# Side-chain substitutions in a minibinder for a Nostoc DUF6888 protein

Target, a DUF6888 domain-containing protein from Nostoc: MQPLSIVCCLKKCDRNSHTIKYEVKLEPTPEQLRSFYRMSVRMSNLLRPINLVRMDERTKRIVMLVGDTIEIEIYPNGEVVTK

Starting binder, 94 residues: SSEAEVRAVRRLIVSAFEKAGGLSDEIRRRASDIAEIIAAAFDEGDDEWRTEIEGRTFYVRKERNDDGEPVLVLRDANGRVLKSMLVADAARDQ

The predicted pose of the binder on its target:
Amino acid sequence: MQPLSIVCCLKKCDRNSHTIKYEVKLEPTPEQLRSFYRMSVRMSNLLRPINLVRMDERTKRIVMLVGDTIEIEIYPNGEVVTK
Amino acid sequence: SSEAEVRAVRRLIVSAFEKAGGLSDEIRRRASDIAEIIAAAFDEGDDEWRTEIEGRTFYVRKERNDDGEPVLVLRDANGRVLKSMLVADAARDQ
């Protein structure tokens, strides 16, 4: 009994033109981009090198490695956490 | 005053490391780096910052006491105050 899994999605997708946006799951959220810009400016003002920036595809967090010791994560909702 | 704020935040972060598992020279250097980031966030208008140490969540919050003096407060994930410090005390204690 799997009547609503794929077929229901197809029928709802016919009525909803936003389905294409669901396929771009690897892009940062707008909140993440704003936080990343703020953090990049902050590190620049502190004269701290940003040694790596990547998206963690499993968690959807942006990871910034700053200087020798600092890891920063930016969550999909834009929350910034130092580790 | 900015130096005093960084000093106060650093002491709070050192306390968080002590509660999370201990201190080393590397950890003290990390605490200084983290404190500069947090103080810069407060200069930009944030009043709270989340840091994660050894899998445990801590919050550093900039508040004011009844006399209007800046106070930094360290809380755990449950909101319990672990330590607080007047910024002015950090300026004078070194």

The site on the target combined a helix bearing Arg38, Met39, Arg42, Met43 and Leu46, a loop bearing Arg48, the Thr69–Ile70 pair, and a strand running through Glu79 and Thr82 toward Lys83. The binder faced it with its second helix and first strand. Nothing was measured in a laboratory: every structure and outcome was computed.

## The second helix and adjoining strand

The first mutant, E44D, shortened a binder glutamate that formed a salt bridge with target Arg42. Its predicted affinity was maintained, and the starting design remained the running best. Asp44 kept the bridge, suggesting that either acid could reach.

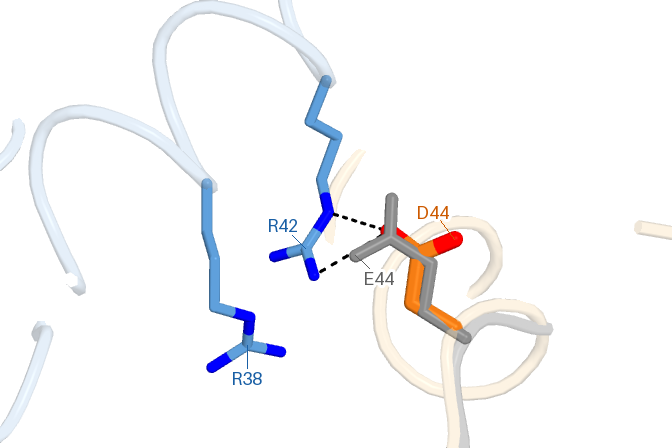
E44D near target Arg38 and Arg42, with the old side chain gray, the new one orange and target residues blue. Each close-up shows one of several predicted models, with close polar atoms joined by dashes; a bond that most other predictions lack is treated as absent in the text.

D33E lengthened an aspartate touching target Arg48, Thr69 and Ile70, while V87A altered the third helix, off the interface. The mutant was predicted to bind worse. Glu33 kept those partners but approached target Asp68. Either charge repulsion or the smaller residue at 87 could have been responsible.

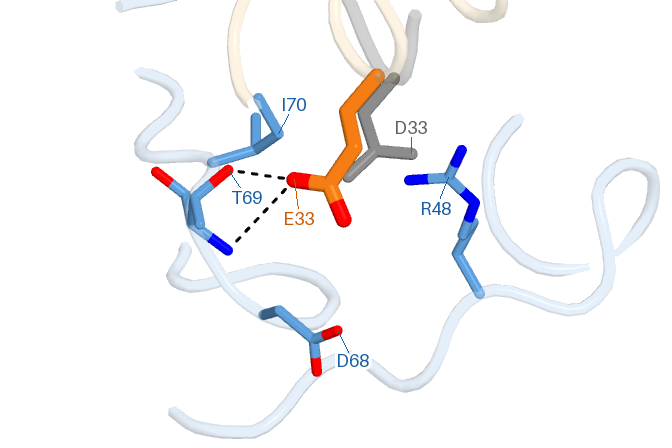
D33E among target Arg48, Asp68, Thr69 and Ile70.

E36D and D46P changed acids paired with target Arg48 and Arg38, respectively. With both substitutions made, predicted binding went down. The complex could not be modelled reliably, but a shorter acid and an uncharged proline might have weakened both pairings.

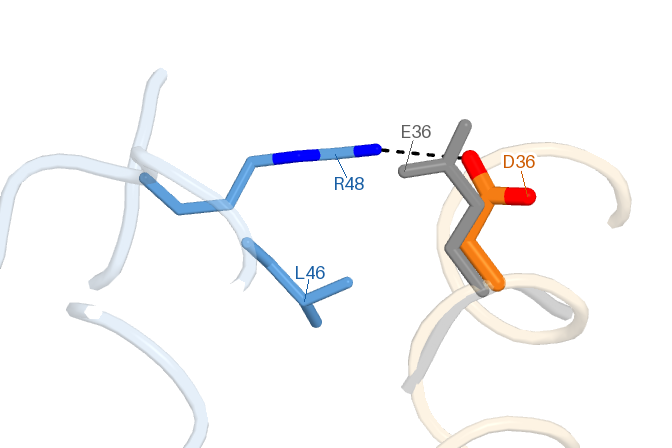
E36D near target Leu46 and Arg48.

E44D, at the bridge to target Arg42, next accompanied R50A and E52F. Binder Arg50 and Glu52 had paired with target Glu79 and Lys83, and both made backbone hydrogen bonds to target Thr82. The combination was predicted to be highly detrimental, and the binder's placement became uncertain. Since E44D alone was tolerated, the strand substitutions were the likelier cause.

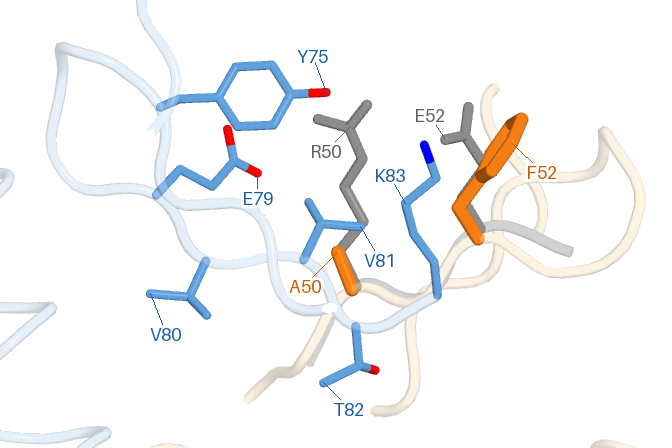
R50A and E52F opposite target Tyr75 and Glu79 through Lys83.

R29V replaced an arginine that only grazed target Thr69, again alongside E44D opposite target Arg42. The binding outlook was likely neutral. Val29 made no lasting contact, while binder Asp44 and Asp46 both bridged to that target arginine, apparently without net benefit.

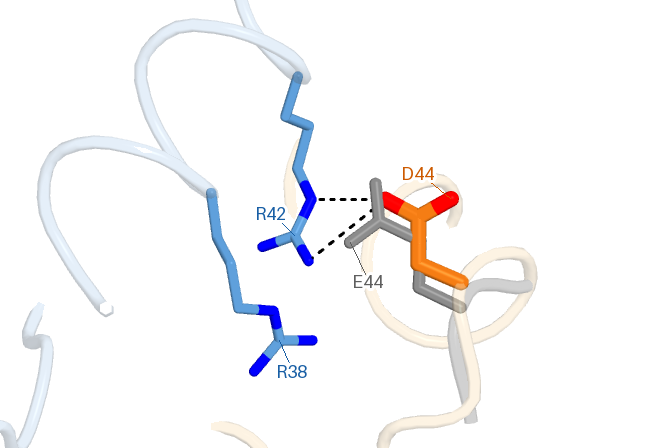
E44D beside target Arg38 and Arg42.

R30A removed a side chain touching target Thr69 and the backbone of Lys83, and E36S removed an acid paired with target Arg48. According to the prediction, the mutant was far worse at holding the target. No dependable arrangement emerged, so the loss of charge at 36 was only a possible explanation.

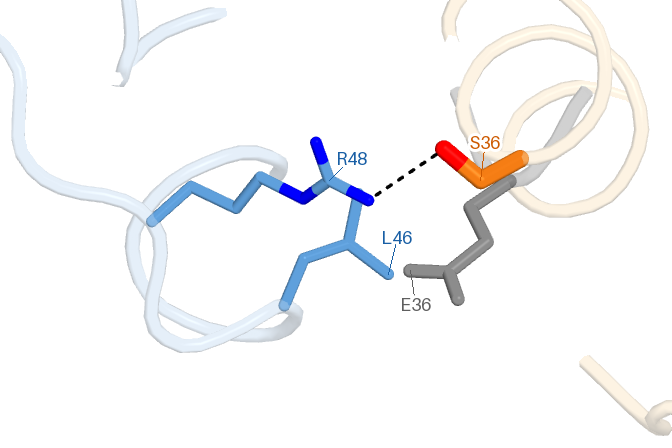
E36S near target Leu46 and Arg48.

## The acids facing the target's arginines

Still on the starting design, D46E lengthened the loop aspartate paired with target Arg38. Predicted affinity increased, and this mutant became the running best. Glu46 bridged to both Arg38 and Arg42 of the target, probably because an extra methylene let its carboxylate reach between them.

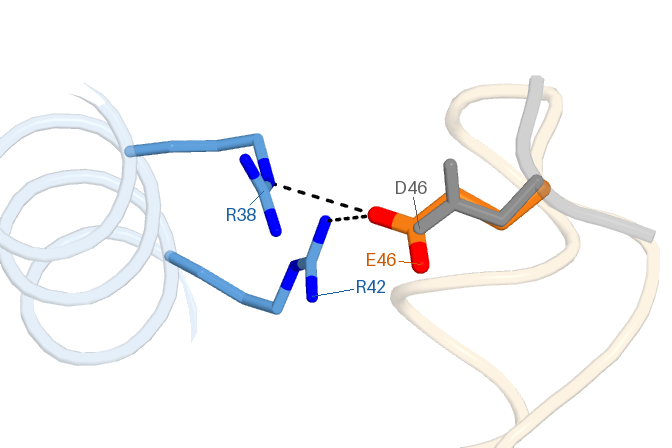
D46E with target Arg38 and Arg42.

E44D, at the contact with target Arg42, was then combined with E54G, in a loop without steady target contact. The mutant was predicted to bind better, and both substitutions were kept. The contacts were unchanged and did not explain the gain.

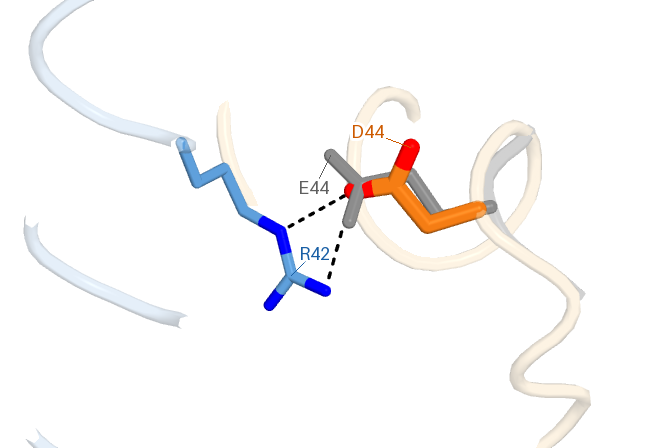
E44D facing target Arg42.

F17Y and D25P changed helical positions off the interface, while D33E altered the aspartate touching target Arg48, Thr69 and Ile70. Computed binding went up, and all three were carried forward. Glu33 lay against target Arg48 and Ile70, keeping the salt bridge but losing the hydrogen bond to Thr69. Because D33E had also appeared in a poorer mutant, the benefit may have depended on its companions or the altered background.

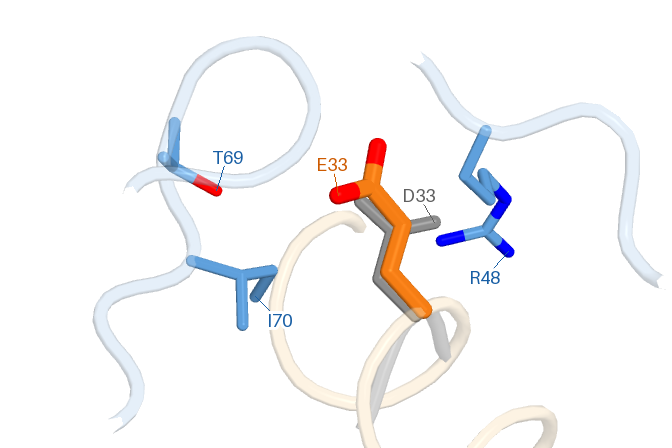
D33E beside target Arg48, Thr69 and Ile70.

## The nonpolar patch and paired strands

R30E, E33F and R50Y replaced three charged residues. Arg30 had touched target Thr69, Ile70 and Lys83; Glu33, target Arg48 and Ile70; and Arg50, target Glu79, Val81 and Thr82. Relative to the running best, the set was predicted to be strongly detrimental. Phe33 nestled against target Met43, Leu46 and Val66, and Glu30 paired with target Arg48 but neared the like-charged Asp68. Salt bridges from binder positions 33, 36 and 50 disappeared, perhaps outweighing the added packing.

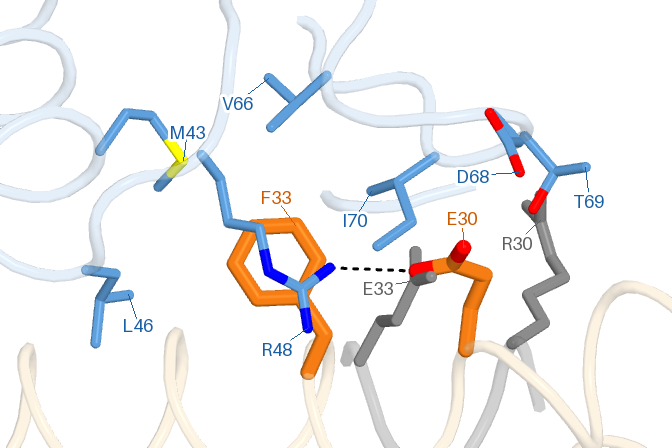
E33F and R30E among target Met43, Leu46, Arg48, Val66, Asp68, Thr69 and Ile70.

A40W enlarged an alanine resting on target Arg42 and Leu46, while W49T shrank a tryptophan touching target Met39, Val80 and Thr82. The computed binding outlook was strongly negative. Trp40 additionally reached target Asn45, and Thr49 had no steady partner. Bulk at 40 may have disturbed the fit of the helix, although neither substitution was isolated.

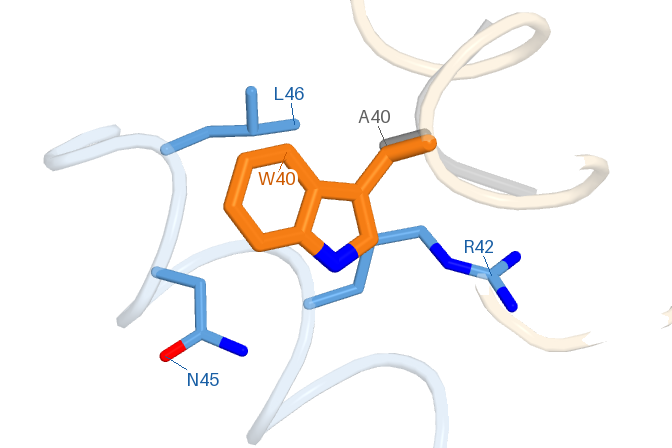
A40W against target Arg42, Asn45 and Leu46.

T51L replaced a threonine hydrogen-bonded to target Thr82. The prediction left the binder no better or worse at holding the target, and the change was not kept. Leu51 rested against the same residue, so packing may have offset the lost bonds.

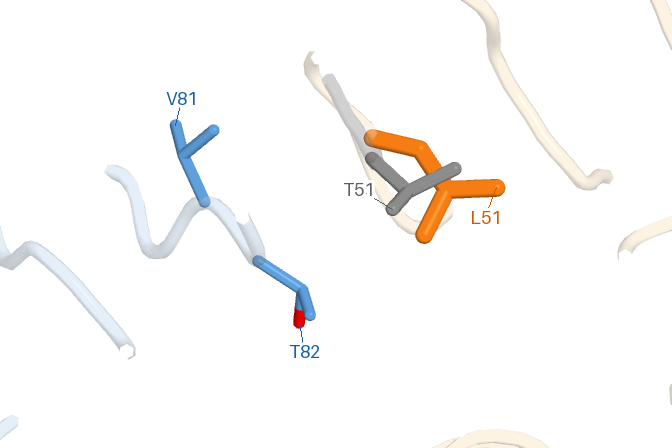
T51L beside target Val81 and Thr82.

R30Q, E46W and R50T removed the charges from residues contacting, respectively, target Thr69, Ile70 and Lys83; Arg38 and Arg42; and Glu79, Val81 and Thr82. Predicted affinity decreased sharply. The binder could not be placed with confidence, plausibly because several salt bridges were removed together.

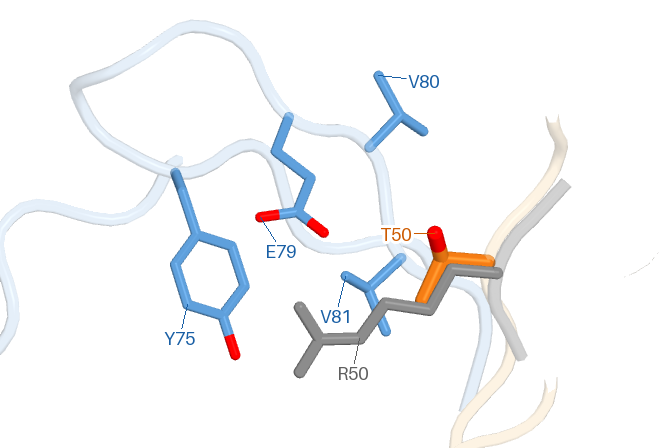
R50T near target Tyr75, Glu79, Val80 and Val81.

I27T in the second helix and E48R in the first strand changed residues with no steady target contact. The mutant was expected to bind better and became the running best. The binder's new Arg48 joined its Arg50 in pairing with target Glu79. Better charge complementarity was a likely reason, though I27T could have contributed.

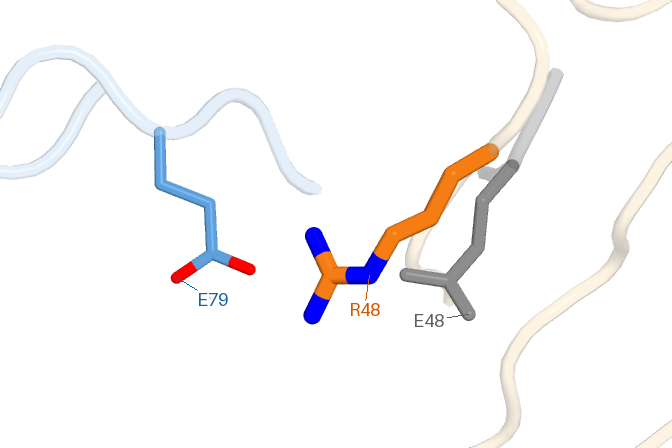
E48R opposite target Glu79.

W49Q removed the binder's aromatic ring from target Met39, Val80 and Thr82. Modelled binding stayed put, as did the running best. Gln49 found no steady partner, suggesting that the tryptophan mattered less than its contacts implied.

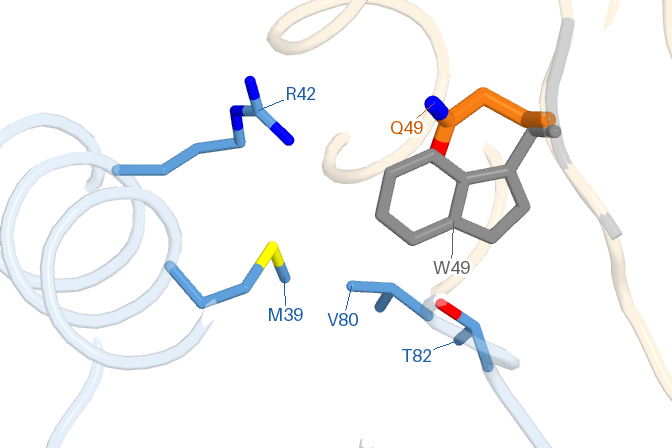
W49Q near target Met39, Arg42, Val80 and Thr82.

## Around target Thr69, Ile70 and Thr82

R30V replaced an arginine lying against target Thr69 and Ile70. The substitution was predicted to be neutral for binding. Val30 still touched the threonine, so a long, charged side chain seemed unnecessary here.

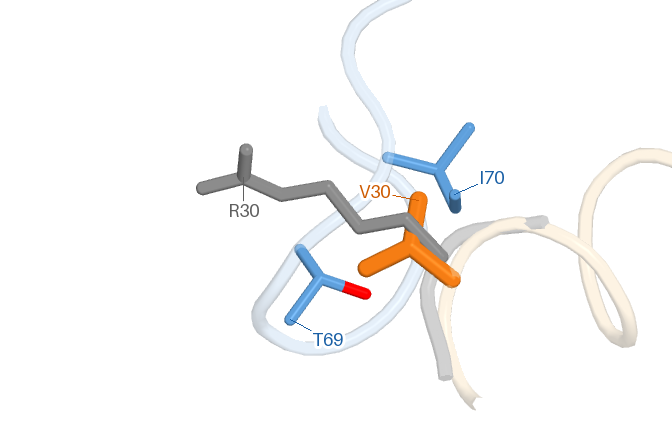
R30V beside target Thr69 and Ile70.

R30N changed the same arginine, while A40D replaced the alanine against target Arg42 and Leu46. The binding outlook was likely neutral, and neither was retained. Asn30 hydrogen-bonded to target Thr69, and Asp40 bridged to target Arg42. The cost of stripping water from these polar groups may have cancelled any gain.

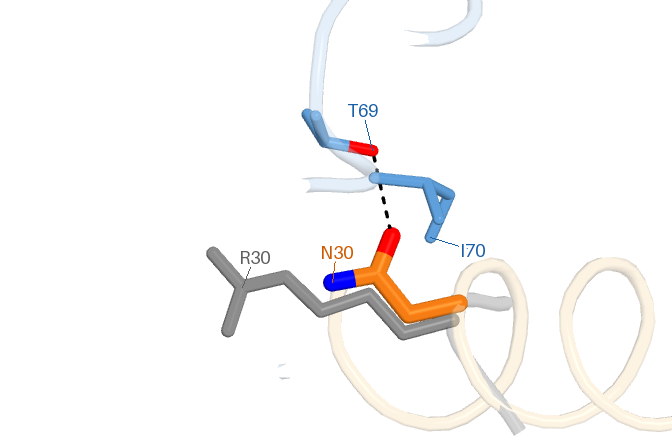
R30N with target Thr69 and Ile70.

E33D, I34V and E52D each shortened a side chain. Glu33 by then touched target Thr69 and Ile70; Ile34, target Ile70; and Glu52, target Val81 through Lys83. According to the prediction, the mutant held the target about as well, and it was set aside. Asp33 gained a bridge to target Arg48, Val34 shifted to target Thr82, and Asp52 lost the bridge to target Lys83 but kept its backbone pairing. These effects may have balanced.

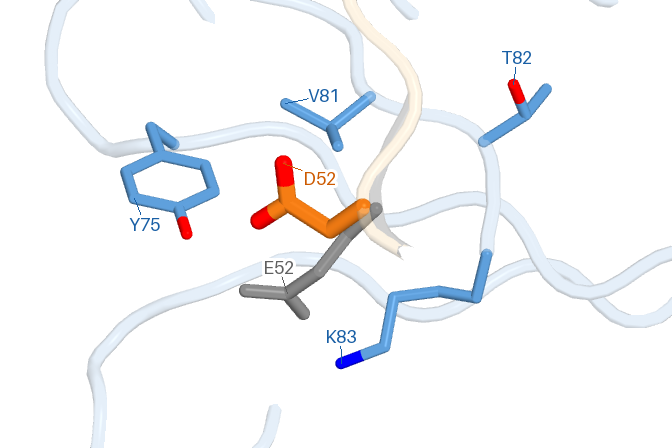
E52D near target Tyr75, Val81, Thr82 and Lys83.

W49V replaced the tryptophan on target Met39, Val80 and Thr82, while R75L changed the binder's third strand, off the interface. Predicted affinity was maintained, and neither was adopted. The new residues made no steady target contact, but binder Ile34 reached target Thr82, as it had with W49Q, perhaps compensating.

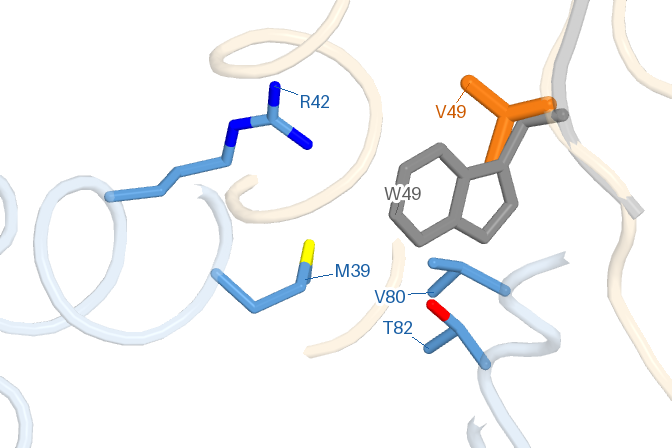
W49V near target Met39, Arg42, Val80 and Thr82.

## The interface as a whole

The overall best design carried F17Y, D25P, I27T, D33E, E44D, D46E, E48R and E54G. Its interface was confidently modelled, and it was predicted to bind far better than the starting design.

Final binder: SSEAEVRAVRRLIVSAYEKAGGLSPETRRRASEIAEIIAAAFDDGEDRWRTEIGGRTFYVRKERNDDGEPVLVLRDANGRVLKSMLVADAARDQ

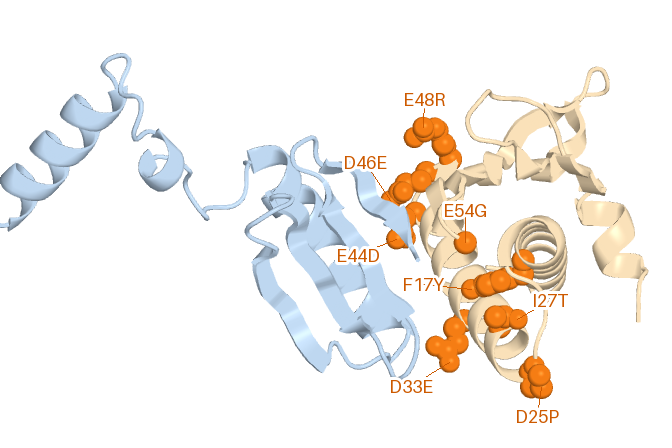
The final complex, with the target pale blue, the binder pale orange and side chains that differ from the start as orange spheres.

The predictions favored acids facing the target's arginines: binder Glu36 opposite Arg48, either acid at 44 opposite Arg42, and Glu46 spanning Arg38 and Arg42. D46E was the only gain traced to a single substitution. Along the strand, they favored binder arginines at 48 and 50 beside target Glu79, with the backbone at 50 and 52 bonded to target Thr82. Binder Ile34, Ile37 and Ala40 supplied nonpolar packing against target Ile70, Met43 and Leu46.

Binder positions 30, 49 and 51 each tolerated a substitution made alone. By contrast, every mutant that replaced Glu36 or Arg50, removed the acid at 46, or put tryptophan at 40 fared worse. Those changes always came with others, so individual blame remained uncertain, but the predictions favored preserving these salt bridges and keeping position 40 small.